User: The target is a bacterial 2OG-Fe(II) oxygenase: MSITVGLGDDITLAFGVPLLLRAMPEAAEVNPGLARAILAREAQGKGVNKSNSGGWHSEESLMVWPEPEIQTLRGWIDAAIQSICRLPYRQSPQAVDIAYRATGWANVNRHGHYNNLHIHAGSHWAVVYYVAVGKEEPGHPLNGQLELRDPRPAAGHGRLPGFMFGRAITVRPQPGLLVVFPAWLEHWVHPFYGRGERISIAVNIDITRFDVRQPAGGPAPA

The starting nanobody, numbered sequentially along its chain, is: QVQLVETGGGLVQAGGSLRLSCVASGGTFIILSMGWFRQAPGKERDFVAGIGWALDRTYYQDSVKGRFTISRDNAKNTVYLQMNSLKPEDTAVYYCKARTFNLGPISEGGTVWGRGTLVTVSS

Folding the sequences together gives this model.
């Protein structure tokens, strides 16, 4: 007697970490205004100190800034949050209705600046949008890249070829790239070495309402 | 507080056309996207079409592609649904939906629904 096991019969993947990576094709039209708004604010104040080492971190009021480019960004973020929240509901995505609070800020990193390993405790989703990436200096692997860490504490003890146990994912910044990941995911930004500015926008998303309509049920006795 | 008001419903013969409008008004708000849903008797509310508000991205349920066209007029805070080649299966109450962002003391994204407009397609 032989036992046949097909992929998808009794083997499944568990504990997935959702990650959204979306290139915004309109970035060239929008990013210059975002950069002007951010750099103007940097010129007027010291910012705040959070995970940044060097660099400038704006006040966390970005999502209420008046510039029209921020209105466009709000729409992009809303669409991305609606998409990632519907991942478990692919068969009935319109049954999902969400509301959220959004808290956003900008980071301006120059030569040698980075962001320490951290999470966004108390939020559901973390959003990163890349406005400007500067010009990278050669000779620095992972220059300015976002690193996302495997959240499983013991995973590094059981590594196997082809499995991502205990490994990290890096995201190379590109102007117009929007990234969404769970706020509990440990991440850091490698030092940027180069000319110009590495400008990013970060947003914490706190889901305040997550309603799922039940689809029309099967027949009930009349 | 934002309100959505649909207009343009009515009775039409199969093969005919209707144009629905939905106007958003009231309060301090930013529209992020708008769209149309419909609910036939005894059925759940189903997606019909959607449109982004800052940039032109449109989305359609497969059964209406090529027959229905969604469009917007940002100056009037209005979304339109042009419904052509109507079939009896299109009979439903059509609801406008908006995703909005409030700029009040707490910055919040959320949903607003209209009251609906009835579309009846006779054979």
């Amino acid at each position: 007697m032989s036992i046949t096991v097909g992929l998808g019969d009794d083997i499944t993947l568990a504990f997935g970490v959702p990650l959204l990576l979306r290139a915004m094709p309109e970035a060239a039209e929008v990013n210059p205004g975002l950069a002007r708004a951010i750099l103007a604010r940097e010129a007027q104040g010291k910012g705040v100190n959070k995970s940044n080492s060097g660099g400038w971190h704006s006040e966390e009021s970005l999502m209420v800034w008046p510039e029209p480019e921020i209105q466009t960004l709000r729409g992009w973020i809303d669409a991305a949050i609606q998409s990632i929240c519907r991942l478990p509901y692919r068969q009935s995505p319109q049954a999902v209705d969400i509301a959220y609070r959004a808290t956003g800020w900008a980071n301006v990193n120059r030569h040698g600046h980075y962001n320490n390993l951290h999470i966004h405790a108390g939020s559901h989703w973390a959003v990163v949008y890349y406005v400007a990436v500067g010009k990278e200096e050669p000779g620095h692997p992972l220059n300015g890249q976002l690193e996302l860490r495997d959240p499983r504490p013991a995973a590094g003890h059981g590594r196997l070829p082809g499995f991502m146990f205990g490994r990290a994912i890096t995201v190379r910044p590109q102007p117009g790239l929007l990234v969404v990941f769970p706020a509990w995911l440990e991440h850091w930004v490698h030092p940027f070495y180069g000319r110009g500015e590495r400008i990013s926008i970060a947003v914490n998303i706190d889901i305040t309402r997550f309603d799922v309509r039940q689809p029309a049920g099967g027949p009930a006795p009349a | 507080q934002v309100q959505l008001v649909e207009t343009g419903g009515g009775l039409v013969q199969a093969g005919g056309s209707l144009r629905l409008s939905c106007v958003a008004s009231g309060g301090t708000f930013i529209i992020l996207s708008m769209g149309w849903f419909r609910q036939a008797p005894g059925k759940e509310r189903d997606f019909v079409a959607g449109i982004g508000w800052a940039l032109d991205r449109t989305y359609y349920q497969d059964s209406v592609k090529g027959r229905f066209t969604i469009s917007r007029d940002n100056a009037k805070n209005t979304v339109y649904l042009q419904m052509n080649s109507l079939k009896p299966e299109d009979t439903a109450v059509y609801y406008c939906k908006a995703r909005t962002f409030n700029l009040g003391p707490i910055s919040e994204g959320g949903t607003v629904w209209g009251r609906g407009t009835l579309v009846t397609v006779s054979s």

Model: All structures and binding changes here are computed from modelled interfaces, not measured.

User: What does p.Leu55Tyr do in the binder's CDR2?

Model: Leu55 rests against target Glu26 and Thr72. With tyrosine, predicted binding is improved, making this the running best. Tyr55 lies against target Gly75 and Trp76, and binder Ala54 gains a backbone hydrogen bond to target Thr72. The broad ring may suit this helical surface.

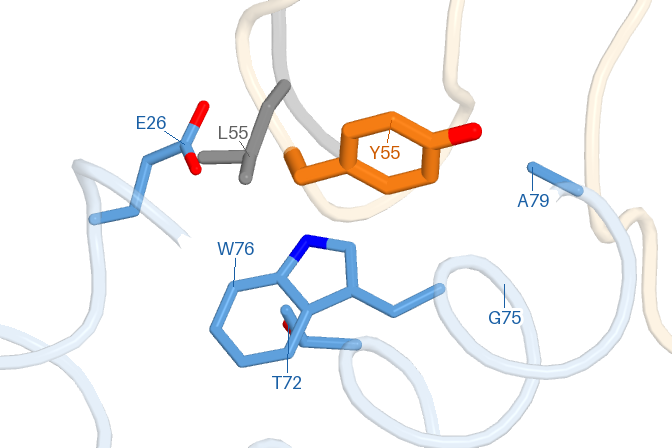
The p.Leu55Tyr swap, old side chain gray and new orange, with target Glu26, Thr72, Gly75 and Trp76 in blue. These views use one predicted model apiece and draw its polar contacts as dashes; the text follows the consensus of the predictions, so the two can differ.

User: What about p.Tyr55Ser with p.Thr111Asn?

Model: Tyr55 covers target Gly75 and Trp76, while Thr111 in CDR3 hydrogen-bonds to target Asp97. Predicted binding is sharply reduced. The binder cannot be placed reliably, so lost ring packing is only a possible cause.

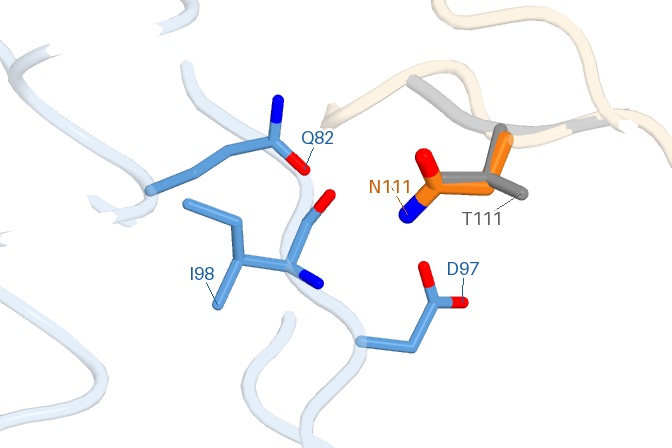
The p.Thr111Asn swap, overlaid on the earlier pose, near target Gln82, Asp97 and Ile98.

User: And p.Leu32Thr, in CDR1?

Model: Leu32 nestles against target Arg74, Gly75 and Asp78. This design is a far poorer predicted binder, with no dependable pose. Threonine may be too short and polar to cover that stretch of helix.

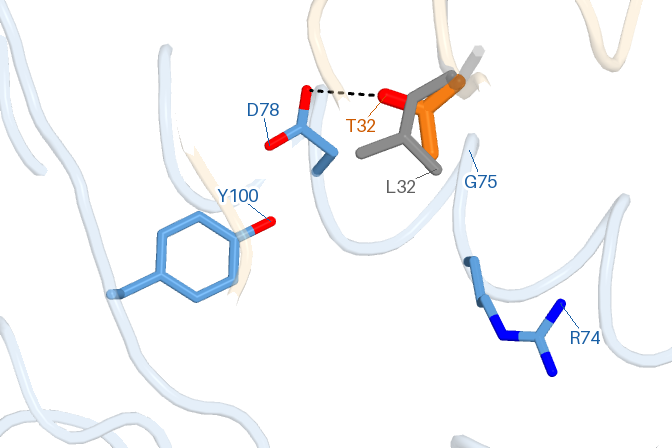
The p.Leu32Thr swap beside target Arg74, Gly75 and Asp78.

User: How about p.Leu32Ile with p.Asp56Tyr?

Model: Leu32 meets that same helix, and Asp56 in CDR2 grazes target Glu26. The pair underperforms badly in silico and yields no trustworthy placement. Isoleucine is hydrophobic but branches nearer the backbone, so leucine's shape may matter, although the other swap could be responsible.

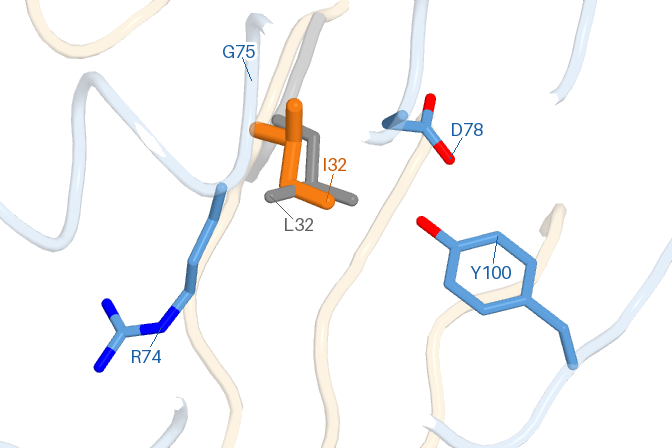
The p.Leu32Ile swap beside target Arg74, Gly75 and Asp78.

User: What happens with p.Arg99Met and p.Thr111Tyr in CDR3?

Model: Arg99 forms a salt bridge with target Asp78, touches Gln82 and hydrogen-bonds to the Ile98 backbone; binder Thr111 bonds to target Asp97. Predicted affinity is much lower. The new contacts are uncertain, but methionine cannot supply arginine's charge or side-chain hydrogen-bond donors, which plausibly contributes.

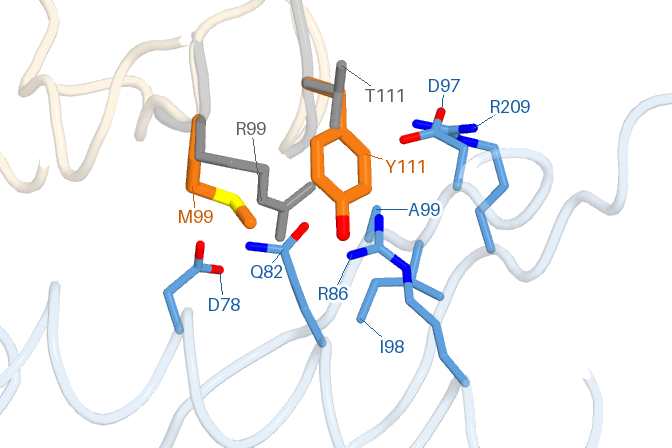
The p.Arg99Met and p.Thr111Tyr swaps, overlaid on the earlier pose, near target Asp78, Gln82, Asp97 and Ile98.

User: And p.Tyr55Trp with p.Asp56Tyr?

Model: Tyr55 contacts target Gly75 and Trp76, while binder Asp56 hardly reaches target Glu26. Predicted binding is reduced. Trp55 keeps tyrosine's partners and adds target Glu26, which binder Tyr56 only brushes. Binder Glu108 trades a hydrogen bond to target Thr208 for contact with Arg101. These changes offer no clear explanation.

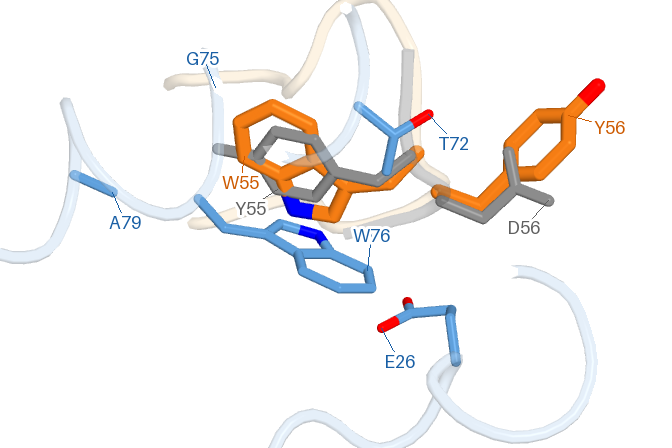
The p.Tyr55Trp and p.Asp56Tyr swaps with target Glu26, Gly75 and Trp76.

User: What about p.Ile30Val with p.Ser107Gly?

Model: Ile30 in CDR1 skims target Gln71 and Arg74; Ser107 in CDR3 pairs backbone to backbone with target Ala102. This design outperforms the running best in silico and replaces it. Val30 settles against target Gln71, and binder Gly107 keeps the backbone bond, which needs no side chain. Binder Tyr55 moves to target Glu26, and binder Ala54 loses its hydrogen bond. A snugger fit or a freer loop could explain the gain, but neither swap is isolated.

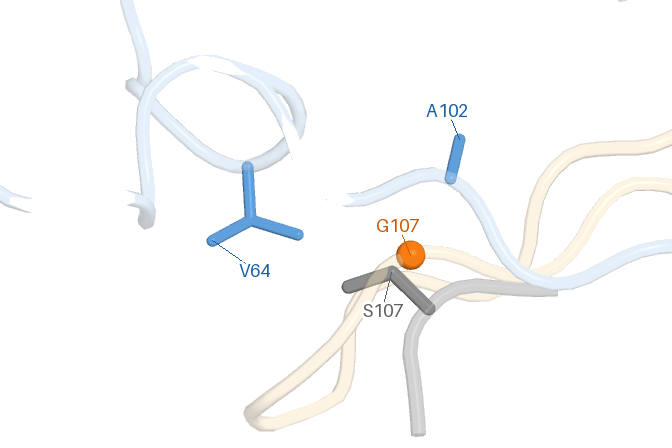
The p.Ser107Gly swap with target Val64 and Ala102.

User: How do p.Tyr55Phe and p.Phe101Ser fare?

Model: Tyr55 now touches target Glu26, and Phe101 in CDR3 sits among target Met63, Arg74 and Ala102. The swaps are predicted to destabilize the complex greatly. No reliable pose emerges; removing the Phe101 ring may empty a hydrophobic patch, though tyrosine's hydroxyl could also matter.

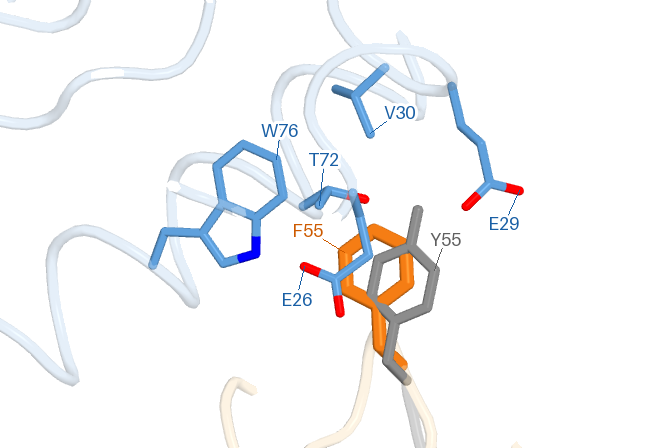
The p.Tyr55Phe swap, overlaid on the earlier pose, near target Glu26, Thr72 and Trp76.

User: And p.Leu103Tyr?

Model: Leu103 in CDR3 leans on target Val64. Predicted affinity is lower. Tyr103 keeps that contact and hydrogen-bonds to target Arg74, but binder Ile31 loses its backbone bond to target Gln71. The larger ring may nudge the other loops out of position.

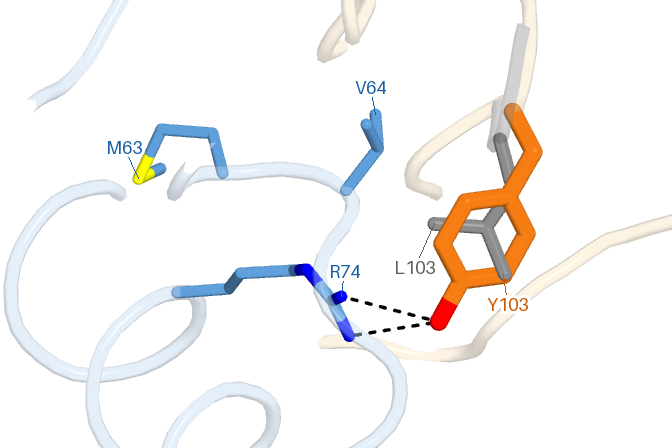
The p.Leu103Tyr swap with target Met63, Val64 and Arg74.

User: What comes of p.Arg57Phe with p.Gly109Phe?

Model: Arg57 in CDR2 makes a salt bridge with target Glu26, and Gly109 in CDR3 pairs with the backbone of target Tyr100. Predicted binding is greatly reduced. Phe109 keeps the pairing and contacts target Met63, Arg74, Asp78, Tyr100 and Ala102, while binder Phe57 finds no lasting partner. The lost salt bridge, or crowding, may outweigh the added packing.

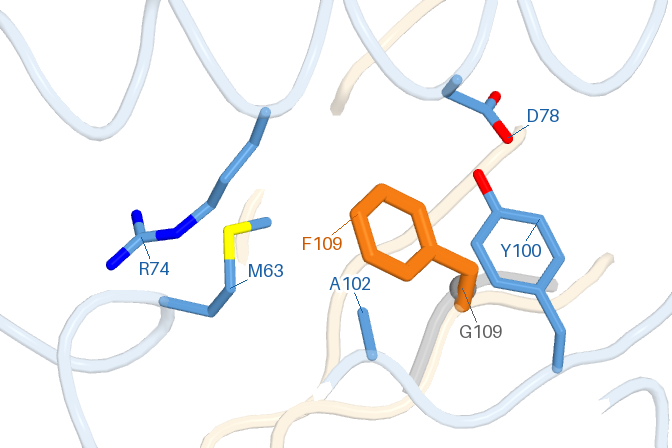
The p.Gly109Phe swap among target Met63, Arg74, Asp78, Tyr100 and Ala102.

User: And p.Leu103Thr with p.Gly109Ile?

Model: Leu103 touches target Val64, and binder Gly109 bonds to target Tyr100. This is a poorer predicted binder. Ile109 retains the bond and presses against that tyrosine, but binder Thr103 loses steady contact, and binder Phe101 leaves target Met63. Thinner hydrophobic coverage is a likely cost.

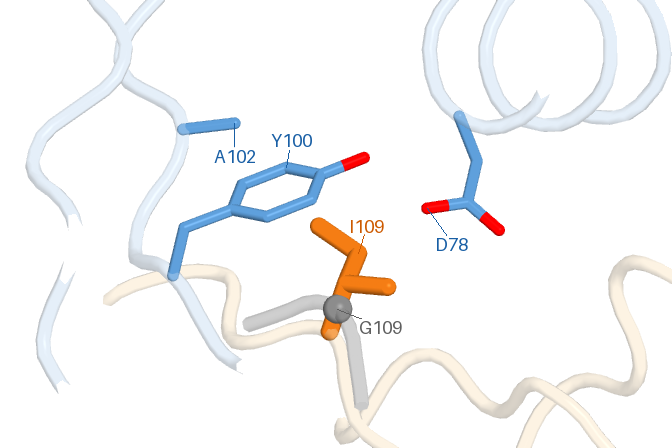
The p.Gly109Ile swap with target Asp78, Tyr100 and Ala102.

User: What about p.Leu32Trp with p.Gly109Leu?

Model: Leu32 lies along target Arg74, Gly75 and Asp78; binder Gly109 pairs with target Tyr100. Predicted affinity is far lower, and the binding arrangement is unresolved. Either larger side chain might overfill the available space.

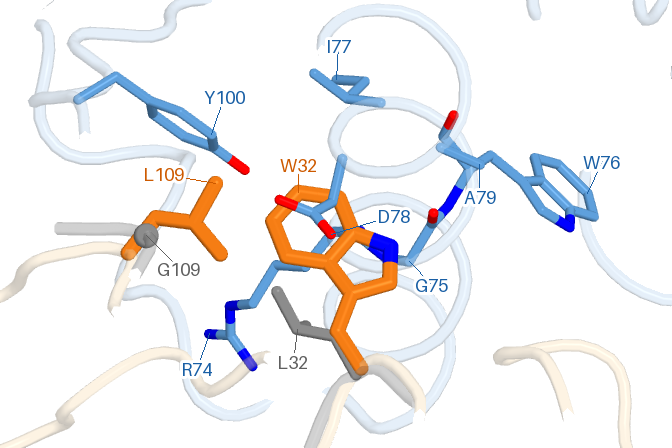
The p.Leu32Trp and p.Gly109Leu swaps, overlaid on the earlier pose, near target Arg74, Gly75, Asp78 and Tyr100.

User: How about p.Arg99Glu with p.Glu108Asp?

Model: Arg99 engages target Asp78, Gln82 and Ile98, while Glu108 in CDR3 touches target Arg101. The design underperforms severely in silico. Glu99 hydrogen-bonds to target Gln82 but puts negative charge beside Asp78. The pose shifts, and binder Thr111 loses its bond to target Asp97. Repulsion probably outweighs the new salt bridge from binder Asp108 to target Arg101.

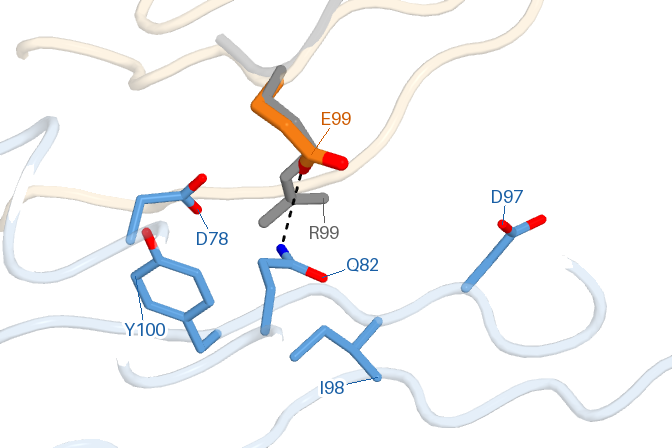
The p.Arg99Glu swap with target Asp78, Gln82 and Ile98.

User: And p.Ile31Val with p.Gly109Lys?

Model: Both original residues make backbone hydrogen bonds: Ile31 in CDR1 to target Gln71, and binder Gly109 to target Tyr100. The pair is predicted to destabilize the complex strongly. Without a credible pose the cause is unclear, though a long, charged lysine may be hard to accommodate.

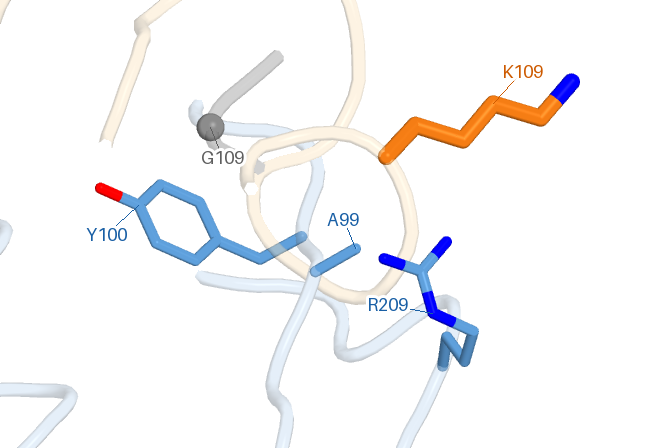
The p.Gly109Lys swap, overlaid on the earlier pose, near target Ala99, Tyr100 and Arg209.

User: What do p.Ala54Gly and p.Ile106Thr do?

Model: Ala54 in CDR2 meets target Thr72, and Ile106 in CDR3 rests on target Arg101. Predicted binding is reduced. Thr106 still reaches that arginine, but binder Gly54 has no stable contact. Both swaps remove nonpolar surface, which may explain the decline.

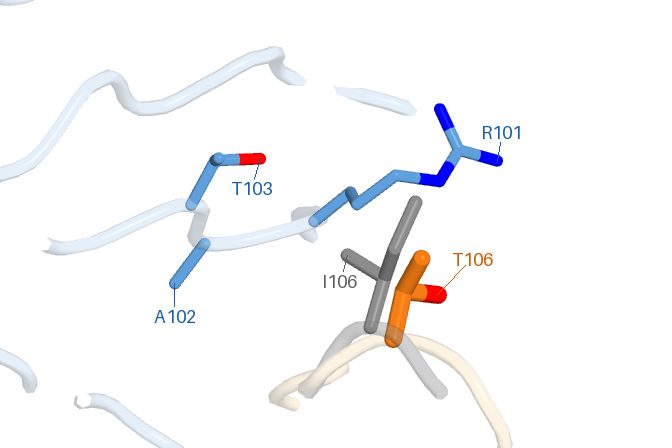
The p.Ile106Thr swap with target Arg101, Ala102 and Thr103.

User: And p.Tyr55Leu with p.Ile106Glu?

Model: Tyr55 contacts target Glu26, and binder Ile106 contacts target Arg101. The result is a poorer predicted binder. Leu55 touches target Glu26 and Trp76, while binder Glu106 adds a salt bridge to target Arg101. That bridge may not repay the loss of the aromatic ring or of isoleucine's hydrophobic surface.

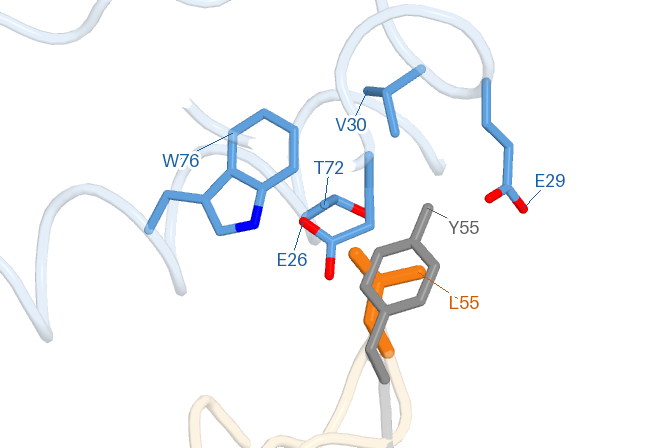
The p.Tyr55Leu swap with target Glu26, Thr72 and Trp76.

User: What about p.Gly109Ala with p.Gly110Tyr?

Model: Gly109 bonds to target Tyr100, and its CDR3 neighbor Gly110 grazes target Ile98 and Ala99. Predicted affinity is higher, and both swaps are kept. Ala109 preserves the bond and adds packing against target Tyr100, while binder Tyr110 remains peripheral. Binder Ala54 regains its backbone bond to target Thr72. The added methyl may fill a small gap, or replacing glycines may stiffen the loop; neither swap can take sole credit.

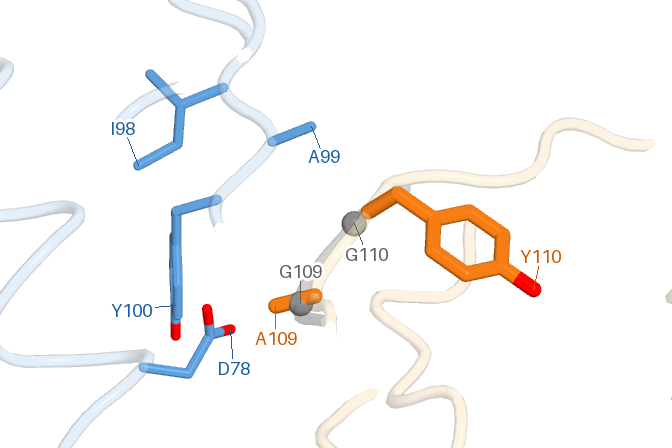
The p.Gly109Ala and p.Gly110Tyr swaps with target Ile98, Ala99 and Tyr100.

User: Which design is best overall?

Model: The one carrying p.Ile30Val, p.Leu55Tyr, p.Ser107Gly, p.Gly109Ala and p.Gly110Tyr, a far better predicted binder than the start: QVQLVETGGGLVQAGGSLRLSCVASGGTFVILSMGWFRQAPGKERDFVAGIGWAYDRTYYQDSVKGRFTISRDNAKNTVYLQMNSLKPEDTAVYYCKARTFNLGPIGEAYTVWGRGTLVTVSS

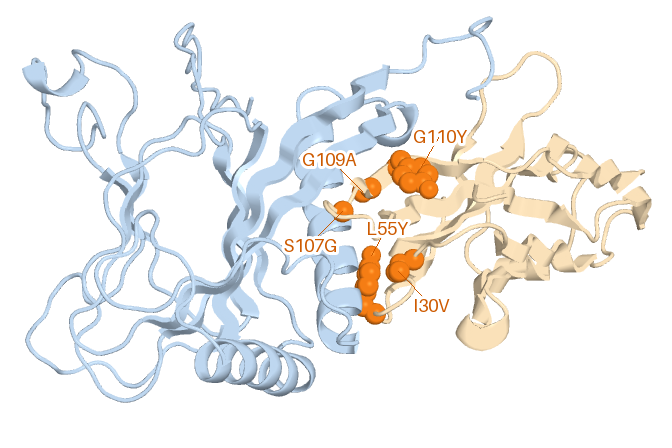
The whole final complex, target pale blue and binder pale orange, with side chains that differ from the start as orange spheres.

User: What does this target want from a binder?

Model: The predictions favor a CDR3 that pairs its backbone with the target strand at Tyr100 and Ala102, using small residues at binder positions 107 and 109. Around it, they favor hydrophobic binder side chains: Phe101 against target Met63, Arg74 and Ala102, leucine at 103 against target Val64, and isoleucine at 106 along target Arg101.

On the target helix from Gln71 to Asp78, they favor binder Leu32 and Tyr55, each supported by a single swap, alongside compact Val30 and Ala54. Binder Arg99 and Arg57 complement target Asp78 and Glu26, and binder Thr111 hydrogen-bonds to target Asp97, though evidence for these comes from paired swaps.

The predictions disfavor negative charge facing target Asp78, replacing binder Leu32 or Leu103, and stripping away hydrophobic contacts. Designs with large residues at binder position 109 all underperform in silico, though each carries another swap. An added hydrogen bond or salt bridge does not ensure better predicted binding, especially when existing contacts are lost.